The target was the DNA-binding protein HU-beta from Gammaproteobacteria: MNKAGLIDAAQQAAGLSKLQADDAVSAVFEQITNALARGESVQLLGFGSFHVKQRAARQGKNPQTGQAIHIPAKTHVTFKAGKKVRTLIEQ

The starting design was a 63-residue minibinder: SKETLKVLIAIAFMINQPILADAKKEFKEAEDLGDSEEMKKELKEEVEATESLLKKMSKVLNS

Structure prediction before any mutation:
Amino acid sequence: MNKAGLIDAAQQAAGLSKLQADDAVSAVFEQITNALARGESVQLLGFGSFHVKQRAARQGKNPQTGQAIHIPAKTHVTFKAGKKVRTLIEQ
Amino acid sequence: SKETLKVLIAIAFMINQPILADAKKEFKEAEDLGDSEEMKKELKEEVEATESLLKKMSKVLNS
């Protein structure tokens, strides 16, 4: 599914014009992605949550030479599906 | 309602696509940089979990 399909589904579900559905879908997407970009988790009660976590800096090793390699810290995001979503997508 | 939940699933699907891409990149970097076996396993499990989630979401969105 792409953005156009999502806008169509929102239009049908809420009885909106295409322009209103586009604005609403775009706003939800932008607010979620902006919060994640700020390092903020997003909780959508009854649906699931996006979690922002830090993965620590550590040492790796070149498999051919055995030399130590620095692996920098990175921020990553995960999604945890809530019960309603799990029920729907698993049967 | 099912239609409202389906819209939310579609938004989550779209946001999780770059999350999957980043997880795959991080796993490849872990391989290339000789990260520990424990970390490589954890990263691979994260990739597989995200792939499974997206596949299940896609099935609902296409039904």
């Amino acid at each position: 599914m792409n953005k156009a399909g999502l806008i169509d589904a929102a239009q049908q579900a809420a009885g909106l014009s295409k322009l209103q559905a586009d604005d609403a879908v775009s706003a939800v997407f932008e607010q979620i992605t902006n919060a994640l970009a700020r390092g903020e988790s997003v909780q959508l009660l009854g649906f699931g949550s996006f979690h922002v976590k830090q993965r620590a800096a550590r040492q790796g090793k070149n498999p051919q030479t055995g030399q130590a390699i620095h692996i920098p810290a990175k921020t990553h995001v995960t999604f945890k599906a809530g019960k309603k979503v799990r029920t729907l997508i698993e049967q | 309602s099912k239609e409202t939940l389906k819209v939310l699933i579609a938004i989550a699907f779209m946001i999780n696509q770059p999350i999957l891409a980043d997880a795959k990149k991080e796993f490849k970097e872990a391989e290339d940089l000789g990260d520990s076996e424990e970390m490589k396993k954890e990263l691979k499990e994260e990739v597989e979990a995200t792939e499974s989630l997206l596949k299940k979401m896609s099935k609902v969105l296409n039904s």

The site combined helical residues of the target, such as L6, F29 and I89, with strand residues such as F47, F50 and F79, and basic side chains including R55, R58 and K74. The binder had two helices joined by a loop, and began without a reliable pose on the target. Nothing here was measured: every structure and every effect is a prediction.

The first design swapped E to R at position 29 and D to Q at position 35; relative to the starting design, binding was predicted to deteriorate. The binder's first helix and loop each lost an acid, which may have suited this basic target poorly. With no reliable pose before or after, neither swap could be singled out, and the start remained the working design.

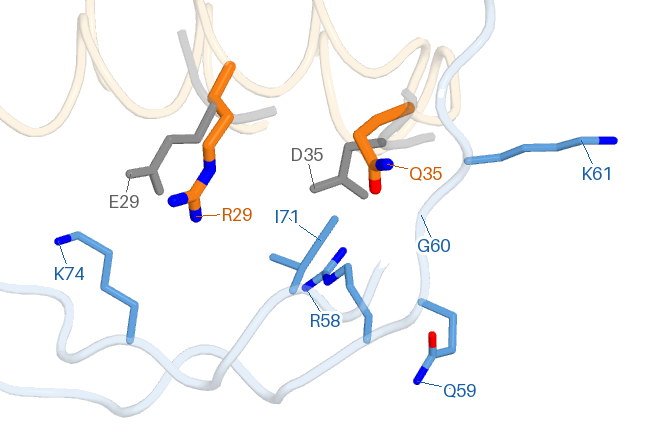
E to R at position 29 and D to Q at position 35 near target R58, K61 and K74, with old side chains gray, new ones orange and target residues blue. Each close-up shows one of several predicted models, with close polar atoms joined by dashes; a bond that most other predictions lack is treated as absent in the text.

With K to R at position 59, the binder was predicted to hold the target about as firmly. The arginine preserved the positive charge on the second helix and only grazed target I89. The swap was not kept.

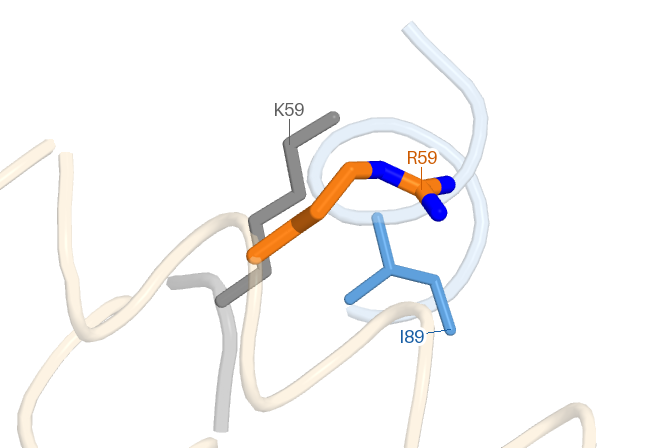
K to R at position 59, with target I89.

With K to R at position 56, the modelled complex seemed just as tightly bound. This second-helix swap also conserved charge, and the pose stayed too uncertain to assign contacts. The working design stood.

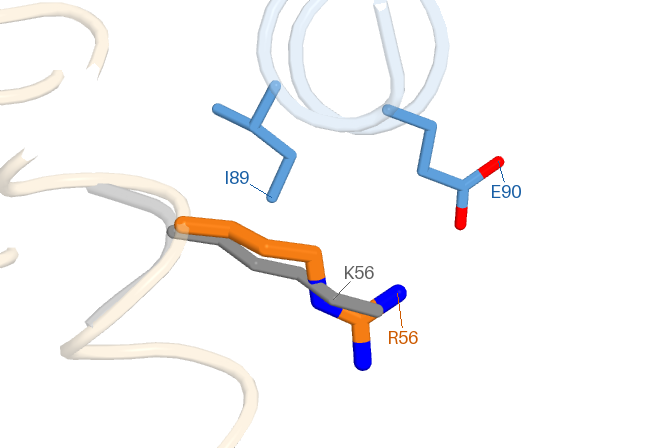
K to R at position 56, with target I89 and E90.

The next design swapped L to Y at position 33; predicted binding persisted essentially unchanged. An aromatic ring at the end of the first helix did not settle the pose, and leucine stayed.

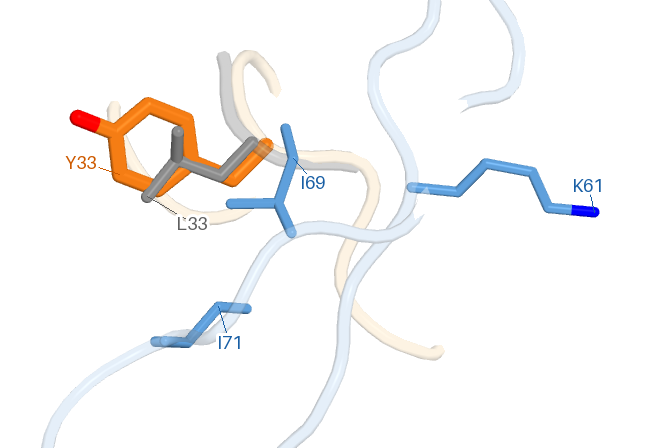
L to Y at position 33, with target K61, I69 and I71.

With M to T at position 57, the binder was expected to hold the target less firmly. Neither pose was dependable enough to show why. Threonine is shorter, more polar and less suited to a helix, so it may have cost the second helix nonpolar surface or stability. Methionine was retained.

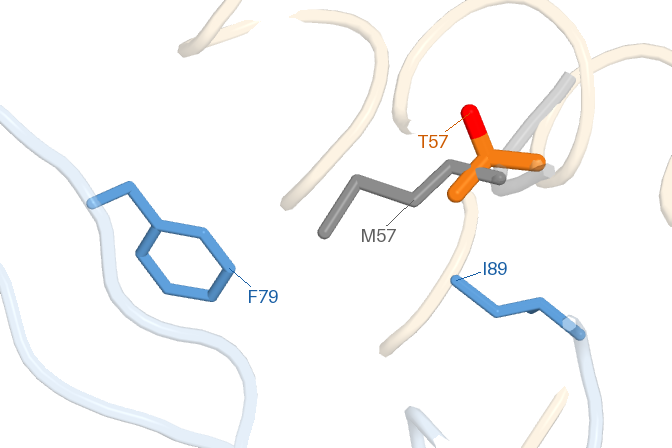
M to T at position 57, with target F79 and I89.

With L to H at position 8 and L to V at position 61, the modelled complex seemed more loosely bound. One helix gained a polar ring and the other a shorter, branched side chain. Either might have weakened hydrophobic packing, but the uncertain poses could not confirm this. Both leucines stayed.

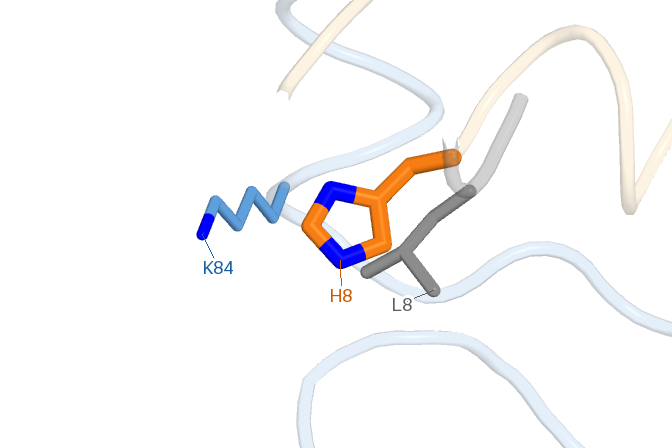
L to H at position 8, with target K84 and the old binder laid onto the new pose.

Another design swapped L to I at position 5 and D to Y at position 35; relative to the working design, predicted binding deteriorated. Again no reliable pose emerged. Both designs that had removed the binder's D35 had now fared worse, hinting that the loop's acid mattered, though each carried a second swap. This pair was dropped.

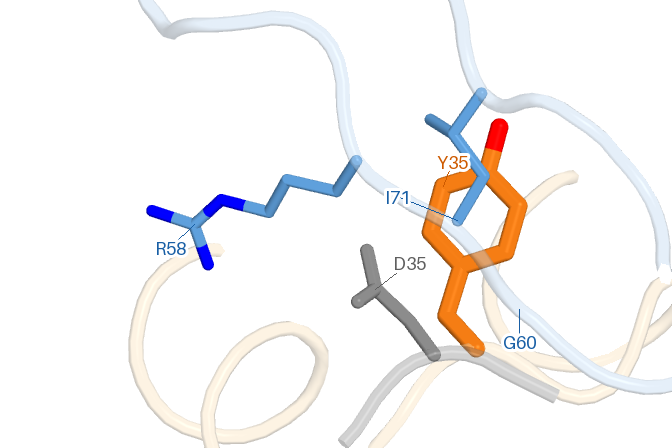
D to Y at position 35, with target R58, G60 and I71.

With L to M at position 5 and E to D at position 26, the binder was predicted to hold the target more firmly. A defined pose now appeared. Binder M5 rested against target K84 and L88, while binder D26 formed salt bridges with target R55 and K74 and also lay against the latter. Flexible methionine can mould itself to a leucine and the hydrocarbon stem of a lysine, and the shorter aspartate may have placed its charge well between the basic groups. The credit could not be divided, and both swaps entered the working design.

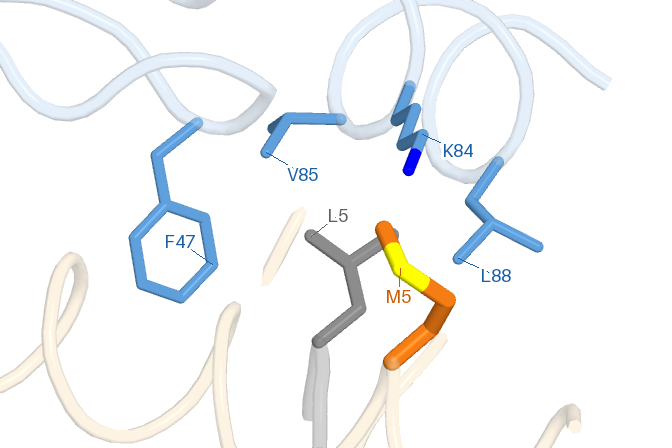
L to M at position 5, with target F47, K84, V85 and L88.

With T to I at position 4, the modelled complex seemed more tightly bound. The threonine had made no consistent contact, and the isoleucine only brushed target A13. Meanwhile, binder V7 came to rest on target L6, and binder M14 lost its contact there. The gain may therefore have come from a reseating of the first helix more than from the new side chain's own contact. The swap was carried forward.

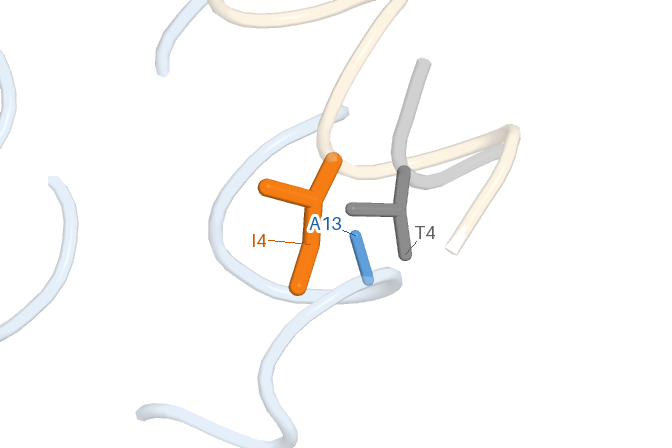
T to I at position 4, with target A13.

The next design swapped A to G at position 10; relative to the working design, predicted binding improved. The alanine had pressed against target L6, whereas the glycine scarcely reached it. Less contact does not itself explain a gain, and glycine usually destabilizes a helix, but removing the methyl group may have let the first helix settle more comfortably. Glycine joined the working design.

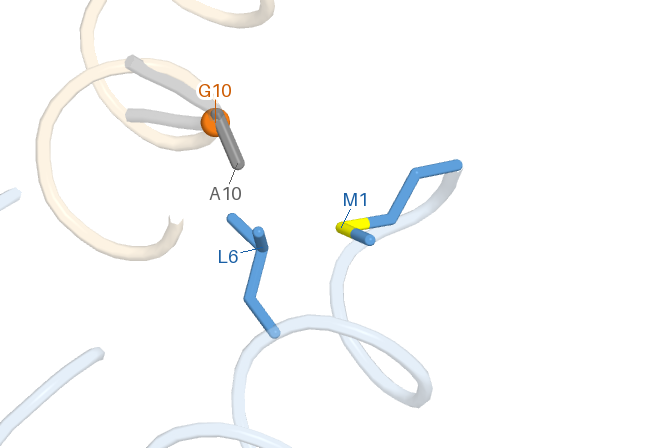
A to G at position 10, with target M1 and L6.

With P to M at position 18 and K to R at position 59, the binder was expected to grip the target more firmly. Neither original residue had kept a steady contact. Now binder M18 lay against target F29, and binder R59 donated a hydrogen bond to the backbone of target I89. Methionine suits an aromatic face, and replacing proline restores a backbone hydrogen-bond donor to the helix. The arginine swap alone had been neutral, but in a different background, so its share remained unknown. Both were kept.

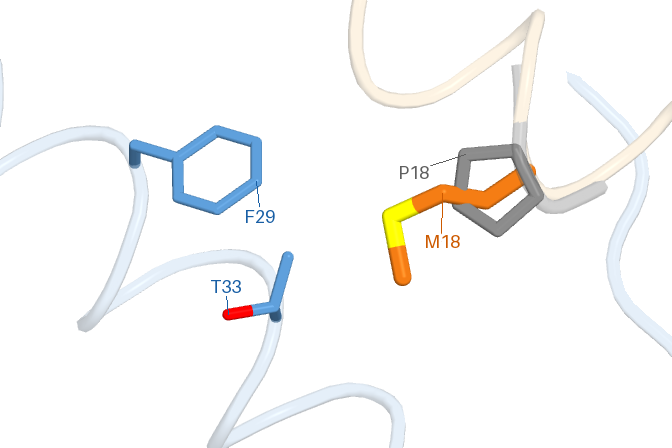
P to M at position 18, with target F29 and T33.

With E to K at position 3, the modelled complex seemed just as tightly bound. Both side chains leaned on target A13. That contact probably used their hydrocarbon stems, which would explain why reversing the charge mattered so little. Glutamate stayed.

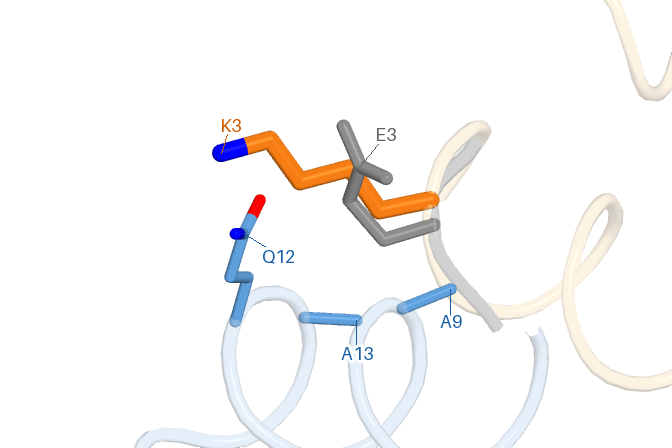
E to K at position 3, with target A9, Q12 and A13.

Another design combined E to K at position 3 with F to Y at position 13; predicted binding remained about the same. Binder K3 again met target A13, and Y13 grazed target M1 where phenylalanine had made no lasting contact. Elsewhere, binder I11 gained packing on target L6, and binder R59 a hydrogen bond to the backbone of target Q91. These additions brought no clear benefit, and neither swap was kept.

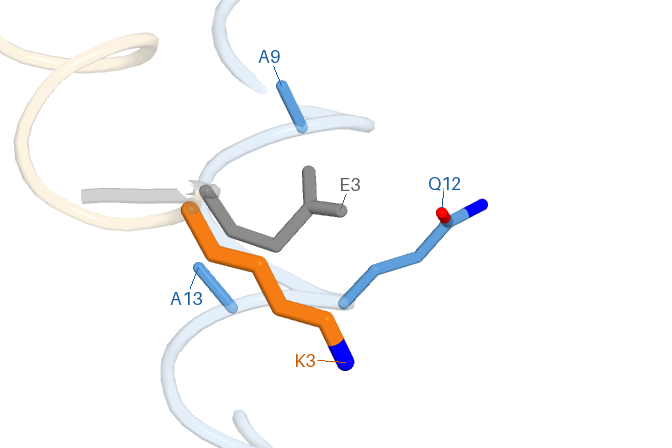
E to K at position 3, with target A9, Q12 and A13.

With K to R at position 2, the binder was predicted to hold the target just as firmly. The lysine had no stable partner and the arginine merely skimmed target L88, while binder V7 lost its packing on target L6. The position appeared peripheral, and the working design stood.

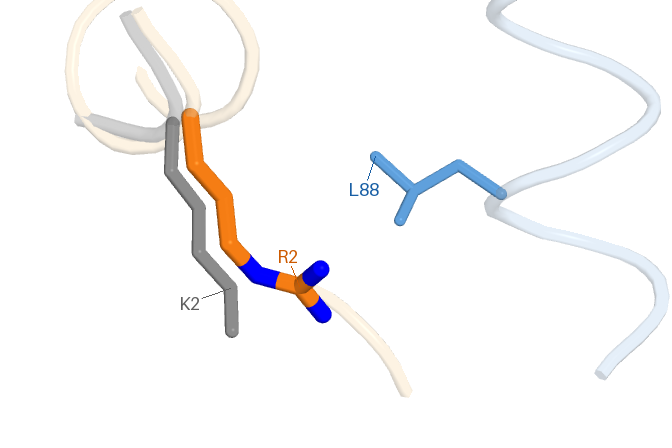
K to R at position 2, with target L88.

With K to R at position 2 and K to I at position 40, the modelled complex seemed no more or less tightly bound. Neither position engaged the target steadily before or after, so the new nonpolar side chain on the second helix apparently had nothing to pack against. Both swaps were set aside.

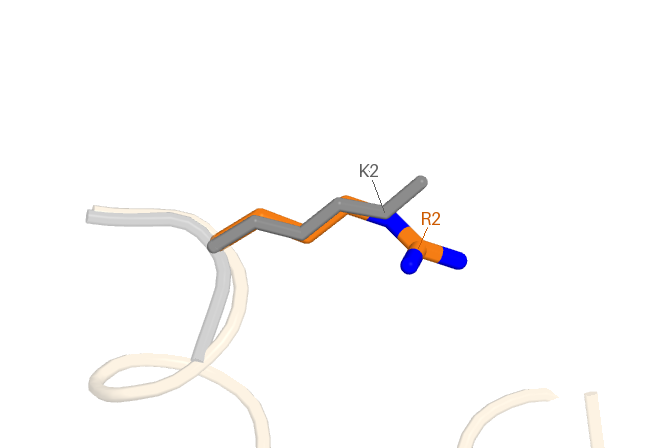
K to R at position 2, with no target residue close enough to draw.

The next design swapped F to Y at position 13 alone; predicted binding persisted much as before. Tyrosine again made only glancing contact with target M1, suggesting that its hydroxyl found no useful partner. Phenylalanine was retained.

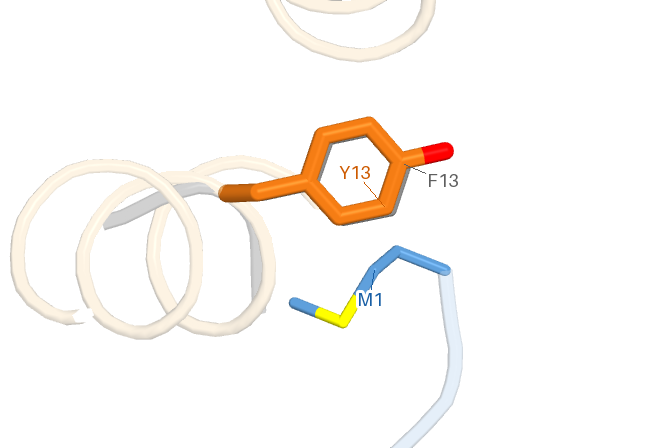
F to Y at position 13, with target M1.

With K to R at position 25, the binder was expected to hold the target about as firmly. Neither side chain had a steady target contact. Binder V7 lost its packing on target L6 and binder D22 its salt bridge with target K74, yet without a clear cost. The swap was not adopted.

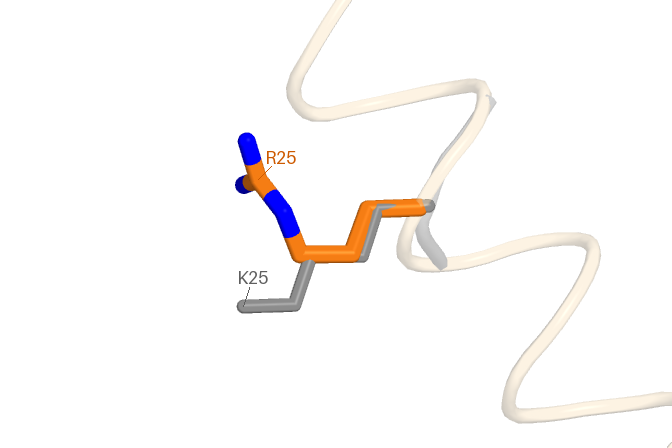
K to R at position 25, with no target residue close enough to draw.

The best design overall carried I4, M5, G10, M18, D26 and R59. Its predicted binding was far better than the start's, with a confidently modelled interface: SKEIMKVLIGIAFMINQMILADAKKDFKEAEDLGDSEEMKKELKEEVEATESLLKKMSRVLNS

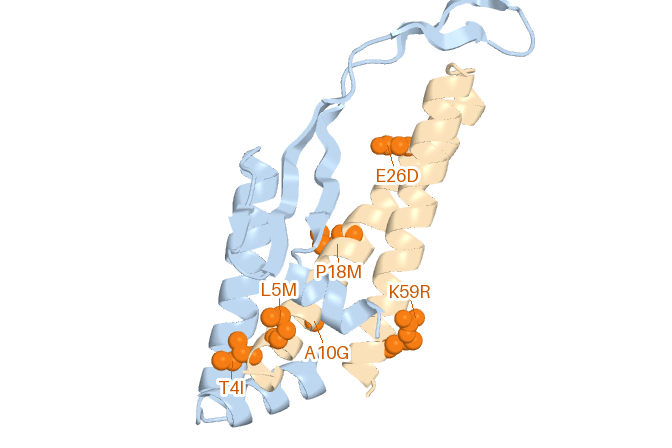
The whole final complex, with the target pale blue, the binder pale orange and side chains that differ from the start as orange spheres.

Against this target, the predictions favored a first helix with a long nonpolar face. Binder M5, L8, I9 and A12 covered target F47; I11, M14, I15 and M18 gathered around target F29; and I15 and I19 reached target F50. Near target L6, binder V7 supplied packing, while position 10 did better with glycine than alanine. Position 4 preferred isoleucine to threonine. On the second helix, L53 and M57 met target F79, V60 met target L88 and I89, and R59 bonded to the backbone of target I89.

The target's basic strands called for acids: binder D22 and D26 for K74, D26 and E46 for R55, and D35 for R58. Binder K56 paired with target E90, and the backbone of binder L33 and G34 bonded to that of target K61. Many of these contacts were never tested individually.

The predictions argued against threonine at binder position 57 and, less certainly because the swaps came in pairs, against removing the acids at 29 and 35 or replacing the leucines at 8 and 61. The swaps tried at peripheral positions 2, 3, 13, 25 and 40 offered no predicted gain.